The target is a methyltransferase.

Target sequence: MKPVLDTTAGSRMFHFDKENELVLFGDIRSEQHVLCDGRALSITPDVILDFRNLPFATESFKVVIFDPPHLIRVGANAWMGKKYGRLSPTWRDDLAAGFAECFRVLDDYGVLIFKWNETQIPVSEVLELTPYAPLVGHRSGKTARTHWITFLKVAGDE

Starting minibinder sequence: NWFDDQMNSPKVKKMRKKEEKESKKDAKEESKEEGYSEKELKKFMKEYDLLVERHLEERVLYEN

Predicted structure:
């Protein structure tokens, strides 16, 4: 089993090595799109999966990456929806299940890397959806709306 | 600094104009399909402006 699971790989945008053999790239989508600037957007996961019900055993990975859709308002044909995905109206339940599954498949003392852009939904509302406390984090971008938040799985503190 | 220079470069300025135009079109189409009020549309358009900037930042940081 590869040590790193990306549950929401998309185009693998932030992976420095987009073919990293240490990473199992998962996504619910397998799609091809053309962006408004003519670039191809290729979503080609190693495994098709739903982060609400991951097809892996408990304690299978050392690192899990969770960068779920963060937009509730986006057109189905819009380039942003193709790039970032769209949340359903049940997003609170969906993200809570996603967090639970991400932590379930992590080894003890495993690391969850969570990425969230709070343009439409504040990160504080999303952090309430998991009982695990963040370890460290960073805000990126000129407006500092993109959060990179790291969690450490600690046994017995769910 | 390098990042600010890149974000203000002619290449990025051209990309910003194109992305802003397309995003405004997308936002108006979605507003009609979902029946957004005038207030909701204004909020949605502001959100799209922020997301265009995020997209451009990601291209500068990760794709160059």
């Amino acid at each position: 089993m590869k040590p790193v699971l990306d549950t929401t790989a998309g185009s693998r945008m932030f992976h420095f090595d987009k073919e990293n053999e240490l990473v199992l790239f998962g996504d619910i989508r397998s799609e091809q799109h053309v962006l408004c600037d003519g670039r191809a957007l290729s979503i080609t996961p190693d495994v098709i999966l739903d982060f609400r019900n991951l097809p892996f055993a408990t304690e299978s990975f050392k690192v899990v990456i969770f960068d779920p859709p963060h937009l509730i308002r986006v057109g189905a044909n819009a380039w942003m929806g193709k790039k970032y995905g769209r949340l359903s109206p049940t997003w609170r339940d969906d993200l809570a299940a996603g967090f639970a599954e991400c932590f379930r498949v992590l080894d003890d003392y495993g690391v969850l890397i969570f990425k969230w852009n709070e343009t439409q939904i504040p990160v504080s509302e999303v952090l309430e959806l998991t009982p695990y406390a963040p370890l460290v984090g960073h805000r990126s971008g000129k407006t500092a709306r993109t959060h990179w938040i790291t969690f450490l799985k600690v046994a017995g503190d769910e | 600094n390098w990042f600010d220079d890149q974000m203000n470069s002619p290449k990025v300025k051209k990309m910003r104009k194109k992305e802003e135009k397309e995003s405004k079109k997308d936002a108006k189409e979605e507003s009609k399909e979902e029946g957004y009020s005038e207030k909701e549309l204004k909020k949605f358009m502001k959100e799209y402006d922020l997301l265009v900037e995020r997209h451009l930042e990601e291209r500068v940081l990760y794709e160059n």

All structures and binding outcomes here were predicted computationally, and none was measured.

## Trial 1: L51H

Taken on its own, L51H in the binder's third helix was predicted to disfavor binding. Neither version could be placed reliably on the target, so there were no contacts to explain the result. The starting design remained the running best.

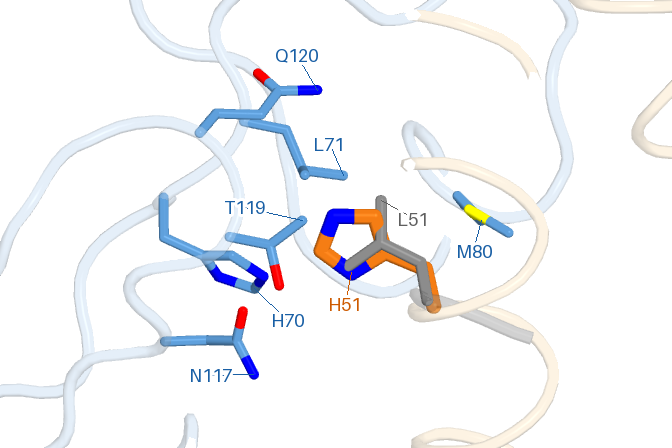
L51H near target H70, L71, M80 and T119, with the old side chain gray, the new one orange and target residues blue. Only one of the repeated predictions is pictured each time, with dashes for its possible hydrogen bonds; only those that persist from model to model count as bonds in the text.

## Trial 2: E19Y

With E19Y, in helix 2, predicted affinity improved greatly. The binder now had a credible pose, with Y19 lying against target L35, C36, D37 and W79 and hydrogen bonding to D37. A ring probably suited this partly nonpolar patch much better than a carboxylate, which D37 would tend to repel. The change was carried forward.

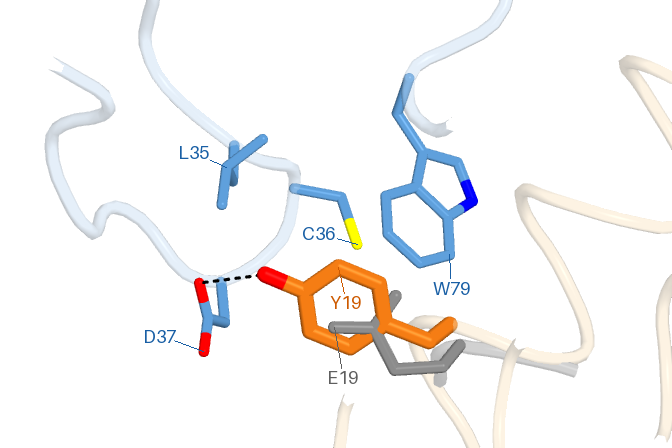
E19Y with target L35, C36, D37 and W79.

## Trial 3: E30Y

The binder carrying E30Y far outperformed the running best in modelled binding. Further along helix 2, E30 had rested on target G75, whereas the tyrosine lay against R73 and V74. Binder Y48 also gained a hydrogen bond to the R73 backbone, and binder K43 no longer sat near that arginine's like charge. I suspect the broad ring helped seat both helices against this target loop. E30Y was kept.

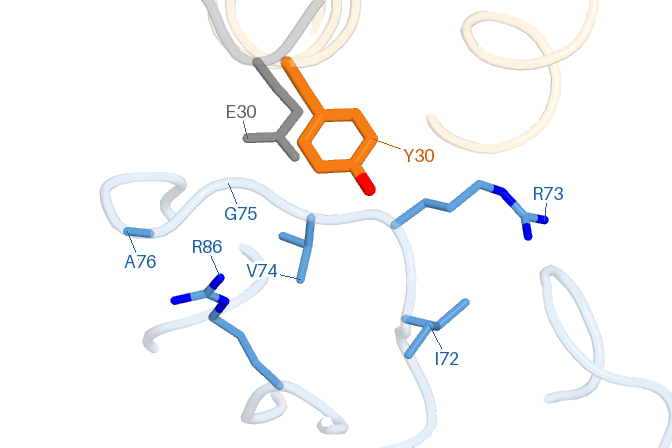
E30Y beside target R73, V74 and G75.

## Trial 4: R59K

By itself, R59K in helix 3 appeared to weaken predicted binding. The arginine had formed a salt bridge with target D37 and leaned against target R39 despite their shared charge. Lysine kept only the unfavorable proximity to R39, and binder E63 lost its salt bridge to that residue. Positive charge alone seemed a poor substitute for the flat guanidinium group, and the change was dropped.

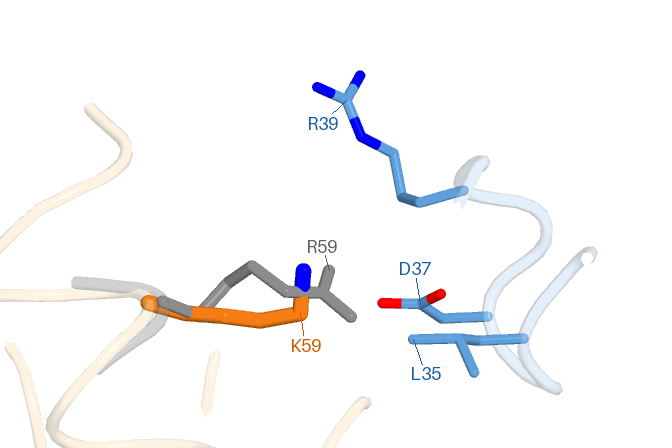
R59K with target L35, D37 and R39.

## Trial 5: F44L+R59Y

Next came F44L+R59Y, both in helix 3, and computed affinity improved. Y59 gave up the salt bridge to target D37 but stayed against R39, now without charge repulsion. L44 only grazed target R73 and Q120, where the phenylalanine had made firm contact with R73.

Elsewhere, binder H55 gained a hydrogen bond to R39 and binder M15 met D37, while helix 2 lost some packing along target L35 to D37. A neutral ring beside R39 is an attractive explanation, but neither change was tried alone. Both entered the running best.

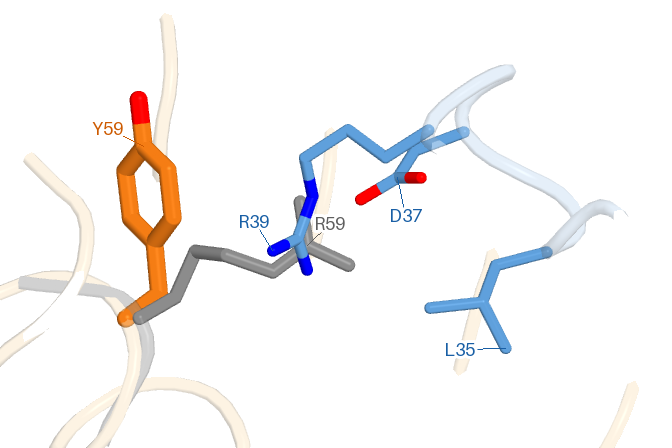
R59Y with target L35, D37 and R39.

## Trial 6: Y62S

The Y62S variant fell short of the running best in predicted binding. Near the end of helix 3, Y62 had covered target M13 and F14, while serine scarcely reached M13. Losing that hydrophobic cover probably outweighed the packing regained by binder K18 and Y19. The tyrosine stayed.

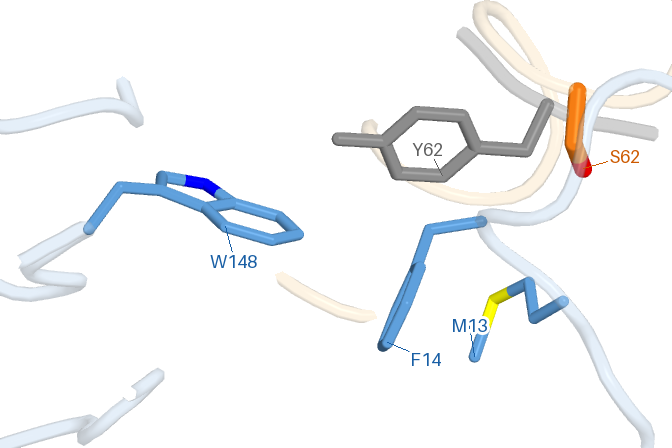
Y62S near target M13, F14 and W148.

## Trial 7: Y19M+S23L

Taken together, Y19M+S23L were predicted to disfavor binding. Methionine still touched target C36 and W79 but lost the tyrosine's packing and hydrogen bond with D37. Leucine replaced the S23 hydrogen bond to W79 with nonpolar contact on target W79 and M80. Despite some new packing nearby, hydrogen bonds from binder D26 to the W79 backbone and from binder H55 to target K83 disappeared. Either the missing ring or the added bulk could have been responsible, and neither change was kept.

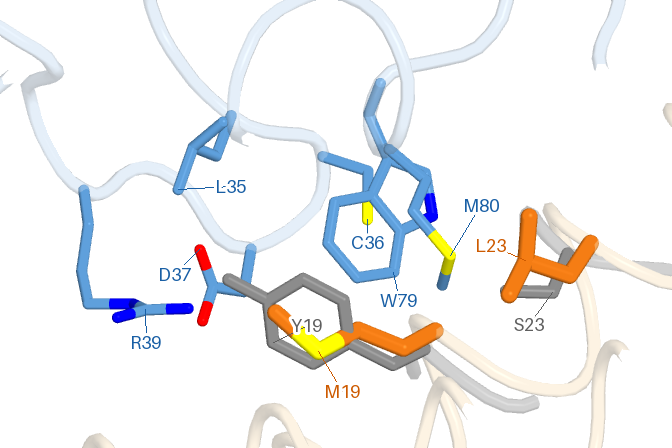
Y19M+S23L with target C36, D37, W79 and M80.

## Trial 8: Y19F

With Y19F, expected affinity was about the same. Phenylalanine could not hydrogen bond to target D37, but it preserved the packing on C36, D37 and W79 and added L35. This suggested that the ring mattered more than its hydroxyl. The running best retained Y19.

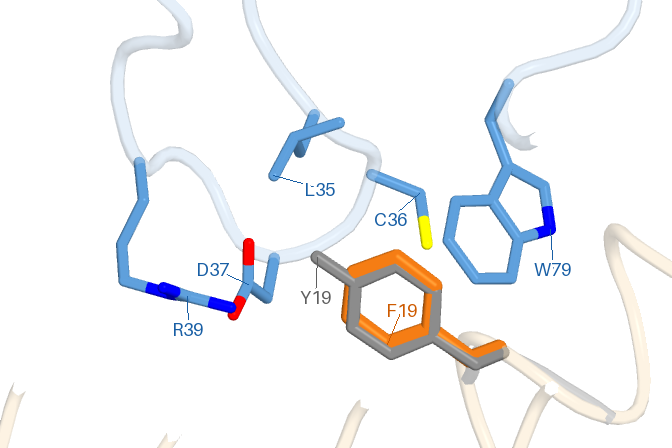
Y19F with target L35, C36, D37 and W79.

## Trial 9: E47H+H55W

The binder with E47H+H55W, both in helix 3, was predicted to underperform the running best. H47 stayed against target T119 but lacked the glutamate's salt bridge to R73 and hydrogen bond to Q120. W55 spread across target L35, R39, W79 and K83, forfeiting the histidine's hydrogen bonds to R39 and K83. Binder E58 also lost its salt bridge to K83. Extra packing apparently did not repay the lost polar pairing, though the cost could not be assigned to either change. The pair was set aside.

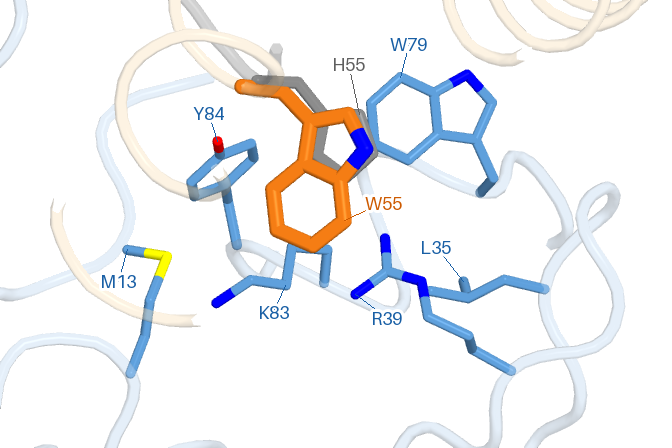
H55W among target L35, R39, W79 and K83.

## Trial 10: R54E

On its own, R54E appeared neutral for computed binding. This helix 3 arginine had rested on target T146 and hydrogen bonded to it and to S140, while glutamate kept just a hydrogen bond to T146. Hydroxyl groups can both donate and accept, which may explain why charge reversal was tolerated. R54 remained.

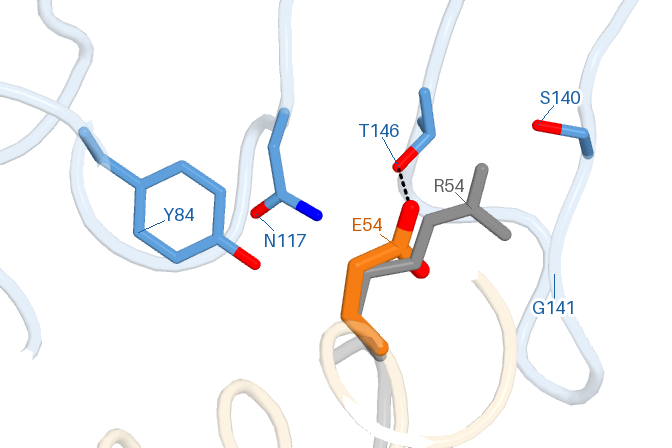
R54E near target S140, G141 and T146.

## Trial 11: S23M+E47Y

For S23M+E47Y, predicted affinity worsened sharply. M23 only brushed target W79, without the serine's hydrogen bond. Y47 kept contact with target T119 but lost the R73 salt bridge and the Q120 hydrogen bond. Binder D26 also let go of the W79 backbone, and binder E58 lost its salt bridge to target K115. Like trial 9, this hinted that the acid at 47 was valuable, but a bulky residue at 23 had also featured in trial 7. Neither change was carried forward.

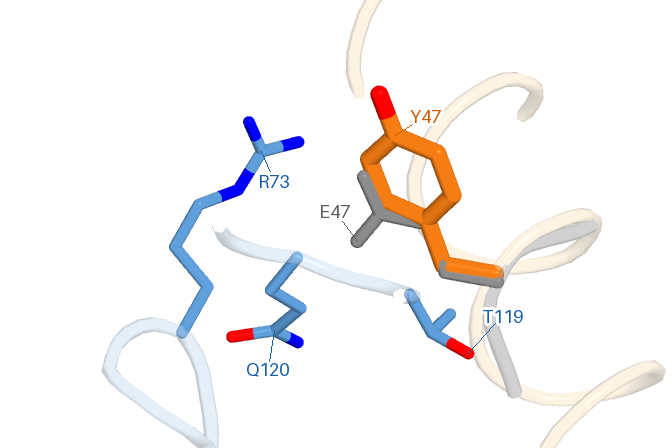
E47Y with target R73, T119 and Q120.

## Trial 12: D26M

The D26M variant roughly matched the running best in modelled binding. In helix 2, the aspartate had touched target A78 and hydrogen bonded to the W79 backbone. Methionine lay against both residues, perhaps compensating for that bond, although binder L51 lost contact with target M80 and binder K43 again approached target R73. D26 was retained.

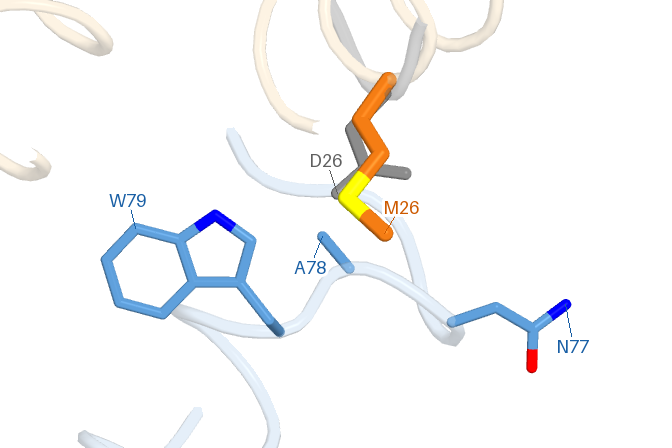
D26M beside target N77, A78 and W79.

## Trial 13: S23A

Taken alone, S23A made little difference to predicted binding. Alanine lost the hydrogen bond to target W79 and only skimmed W79 and M80. That bond therefore seemed dispensable, so if position 23 contributed to the setbacks with leucine and methionine, size was the likelier cause. The serine stayed.

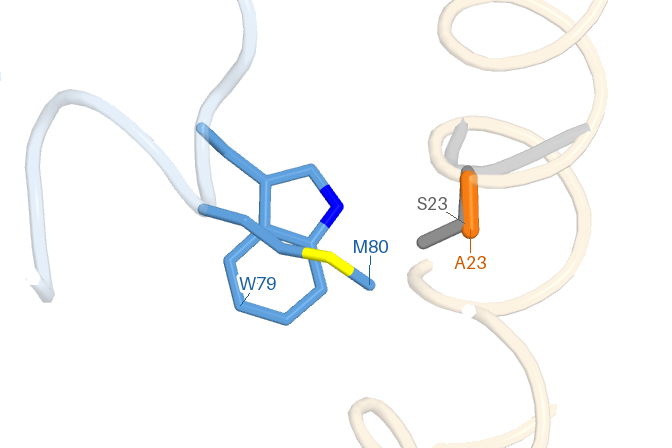
S23A with target W79 and M80.

## Trial 14: L50V

After L50V, computed affinity held about level. The helix 3 leucine had reached target T119 and R145, and the shorter valine reached only T119. Contact with R145 apparently added little. The running best kept L50.

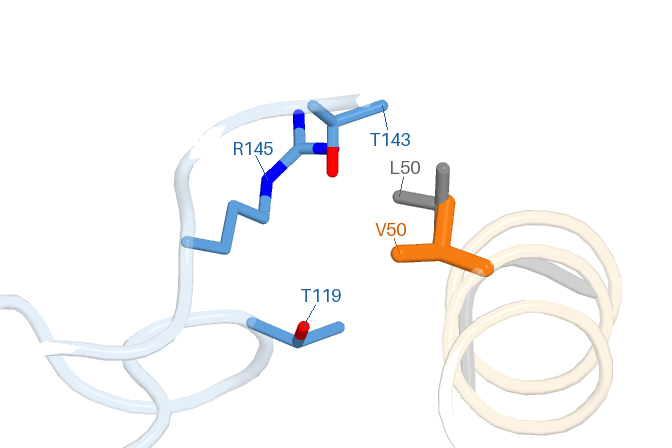
L50V near target T119, T143 and R145.

## Trial 15: Y19L

The binder carrying Y19L trailed the running best in predicted binding. Leucine still met target C36, D37 and W79, without the hydrogen bond to D37. Phenylalanine had lost that bond at no evident cost, so I read this as a matter of shape, with a branched side chain fitting less well than a flat ring. The change was dropped.

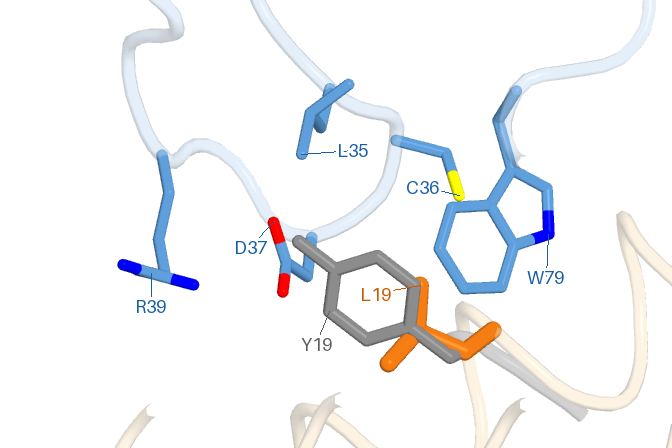
Y19L with target C36, D37 and W79.

## Trial 16: V52E

In isolation, V52E was predicted to leave binding about the same. Valine and glutamate alike made only glancing contact with target W79 and M80, so this helix 3 position was probably peripheral enough to accept a charge. Binder H55 lost its hydrogen bond to target R39 without apparent penalty. V52 remained.

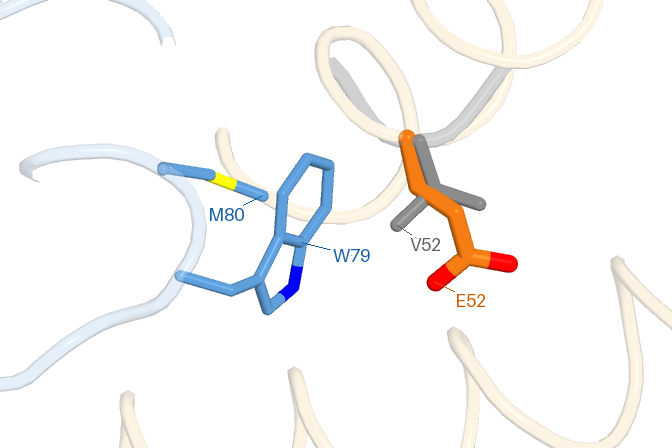
V52E near target W79 and M80.

## Trial 17: Y19H

With Y19H, modelled affinity was essentially maintained. Histidine sat against target C36 and D37, though it lost the W79 contact and the D37 hydrogen bond. The contacts alone did not explain why it fared better than leucine, but the result fitted a preference for an aromatic ring. Y19 was retained.

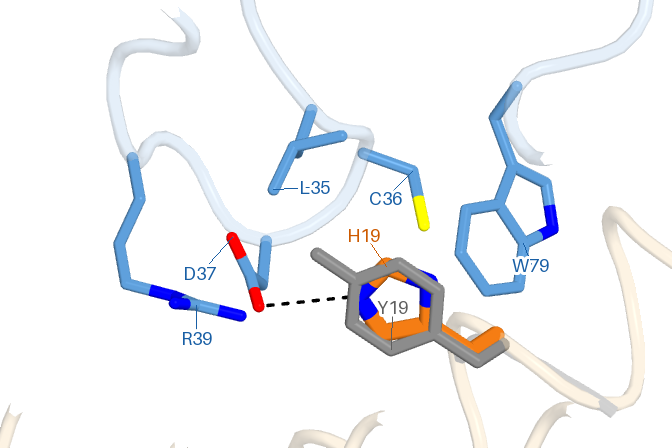
Y19H with target C36, D37 and W79.

## The final design

The overall best was the design from trial 5, carrying E19Y+E30Y+F44L+R59Y. It ranked far above the start in predicted binding and had a confidently modelled interface along helices 2 and 3.

Final sequence: NWFDDQMNSPKVKKMRKKYEKESKKDAKEYSKEEGYSEKELKKLMKEYDLLVERHLEEYVLYEN

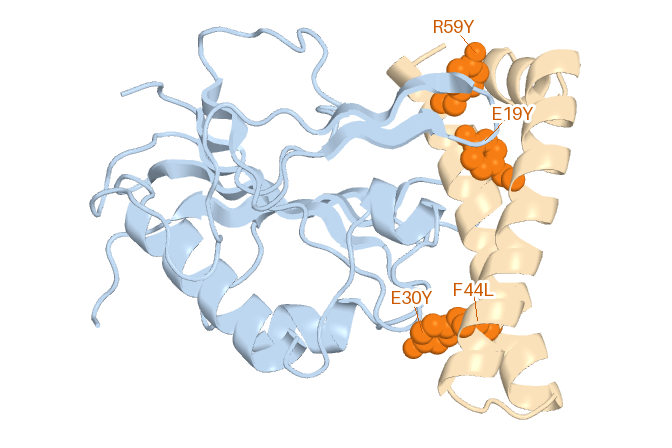
The final complex, with the target pale blue, the binder pale orange and the side chains of E19Y+E30Y+F44L+R59Y as orange spheres.

## What this target wants

The predictions favored aromatic side chains against the target's loops. The largest gains came from tyrosine at binder position 19, by target C36, D37 and W79, and at 30, by target R73 to G75. Phenylalanine or histidine served about as well at 19. Tyrosine was also preferred to serine at 62, over target M13 and F14, and was favored at 59, beside target R39, though only tested together with L44.

They also appeared to favor polar partners along helix 3: binder E47 for target R73 and Q120, binder H55 for target K83, and binder E58 for target K83 and K115. That inference rested on paired changes, as did the case for a small residue at 23. Binder positions 26, 50, 52 and 54 each tolerated the substitution tried.

The predictions argued against glutamate at 19 or 30, leucine at 19 and serine at 62. In the backgrounds tested, they also disfavored lysine at 59 and histidine at 51, where the final design's leucine nestled against target L71, M80 and T119.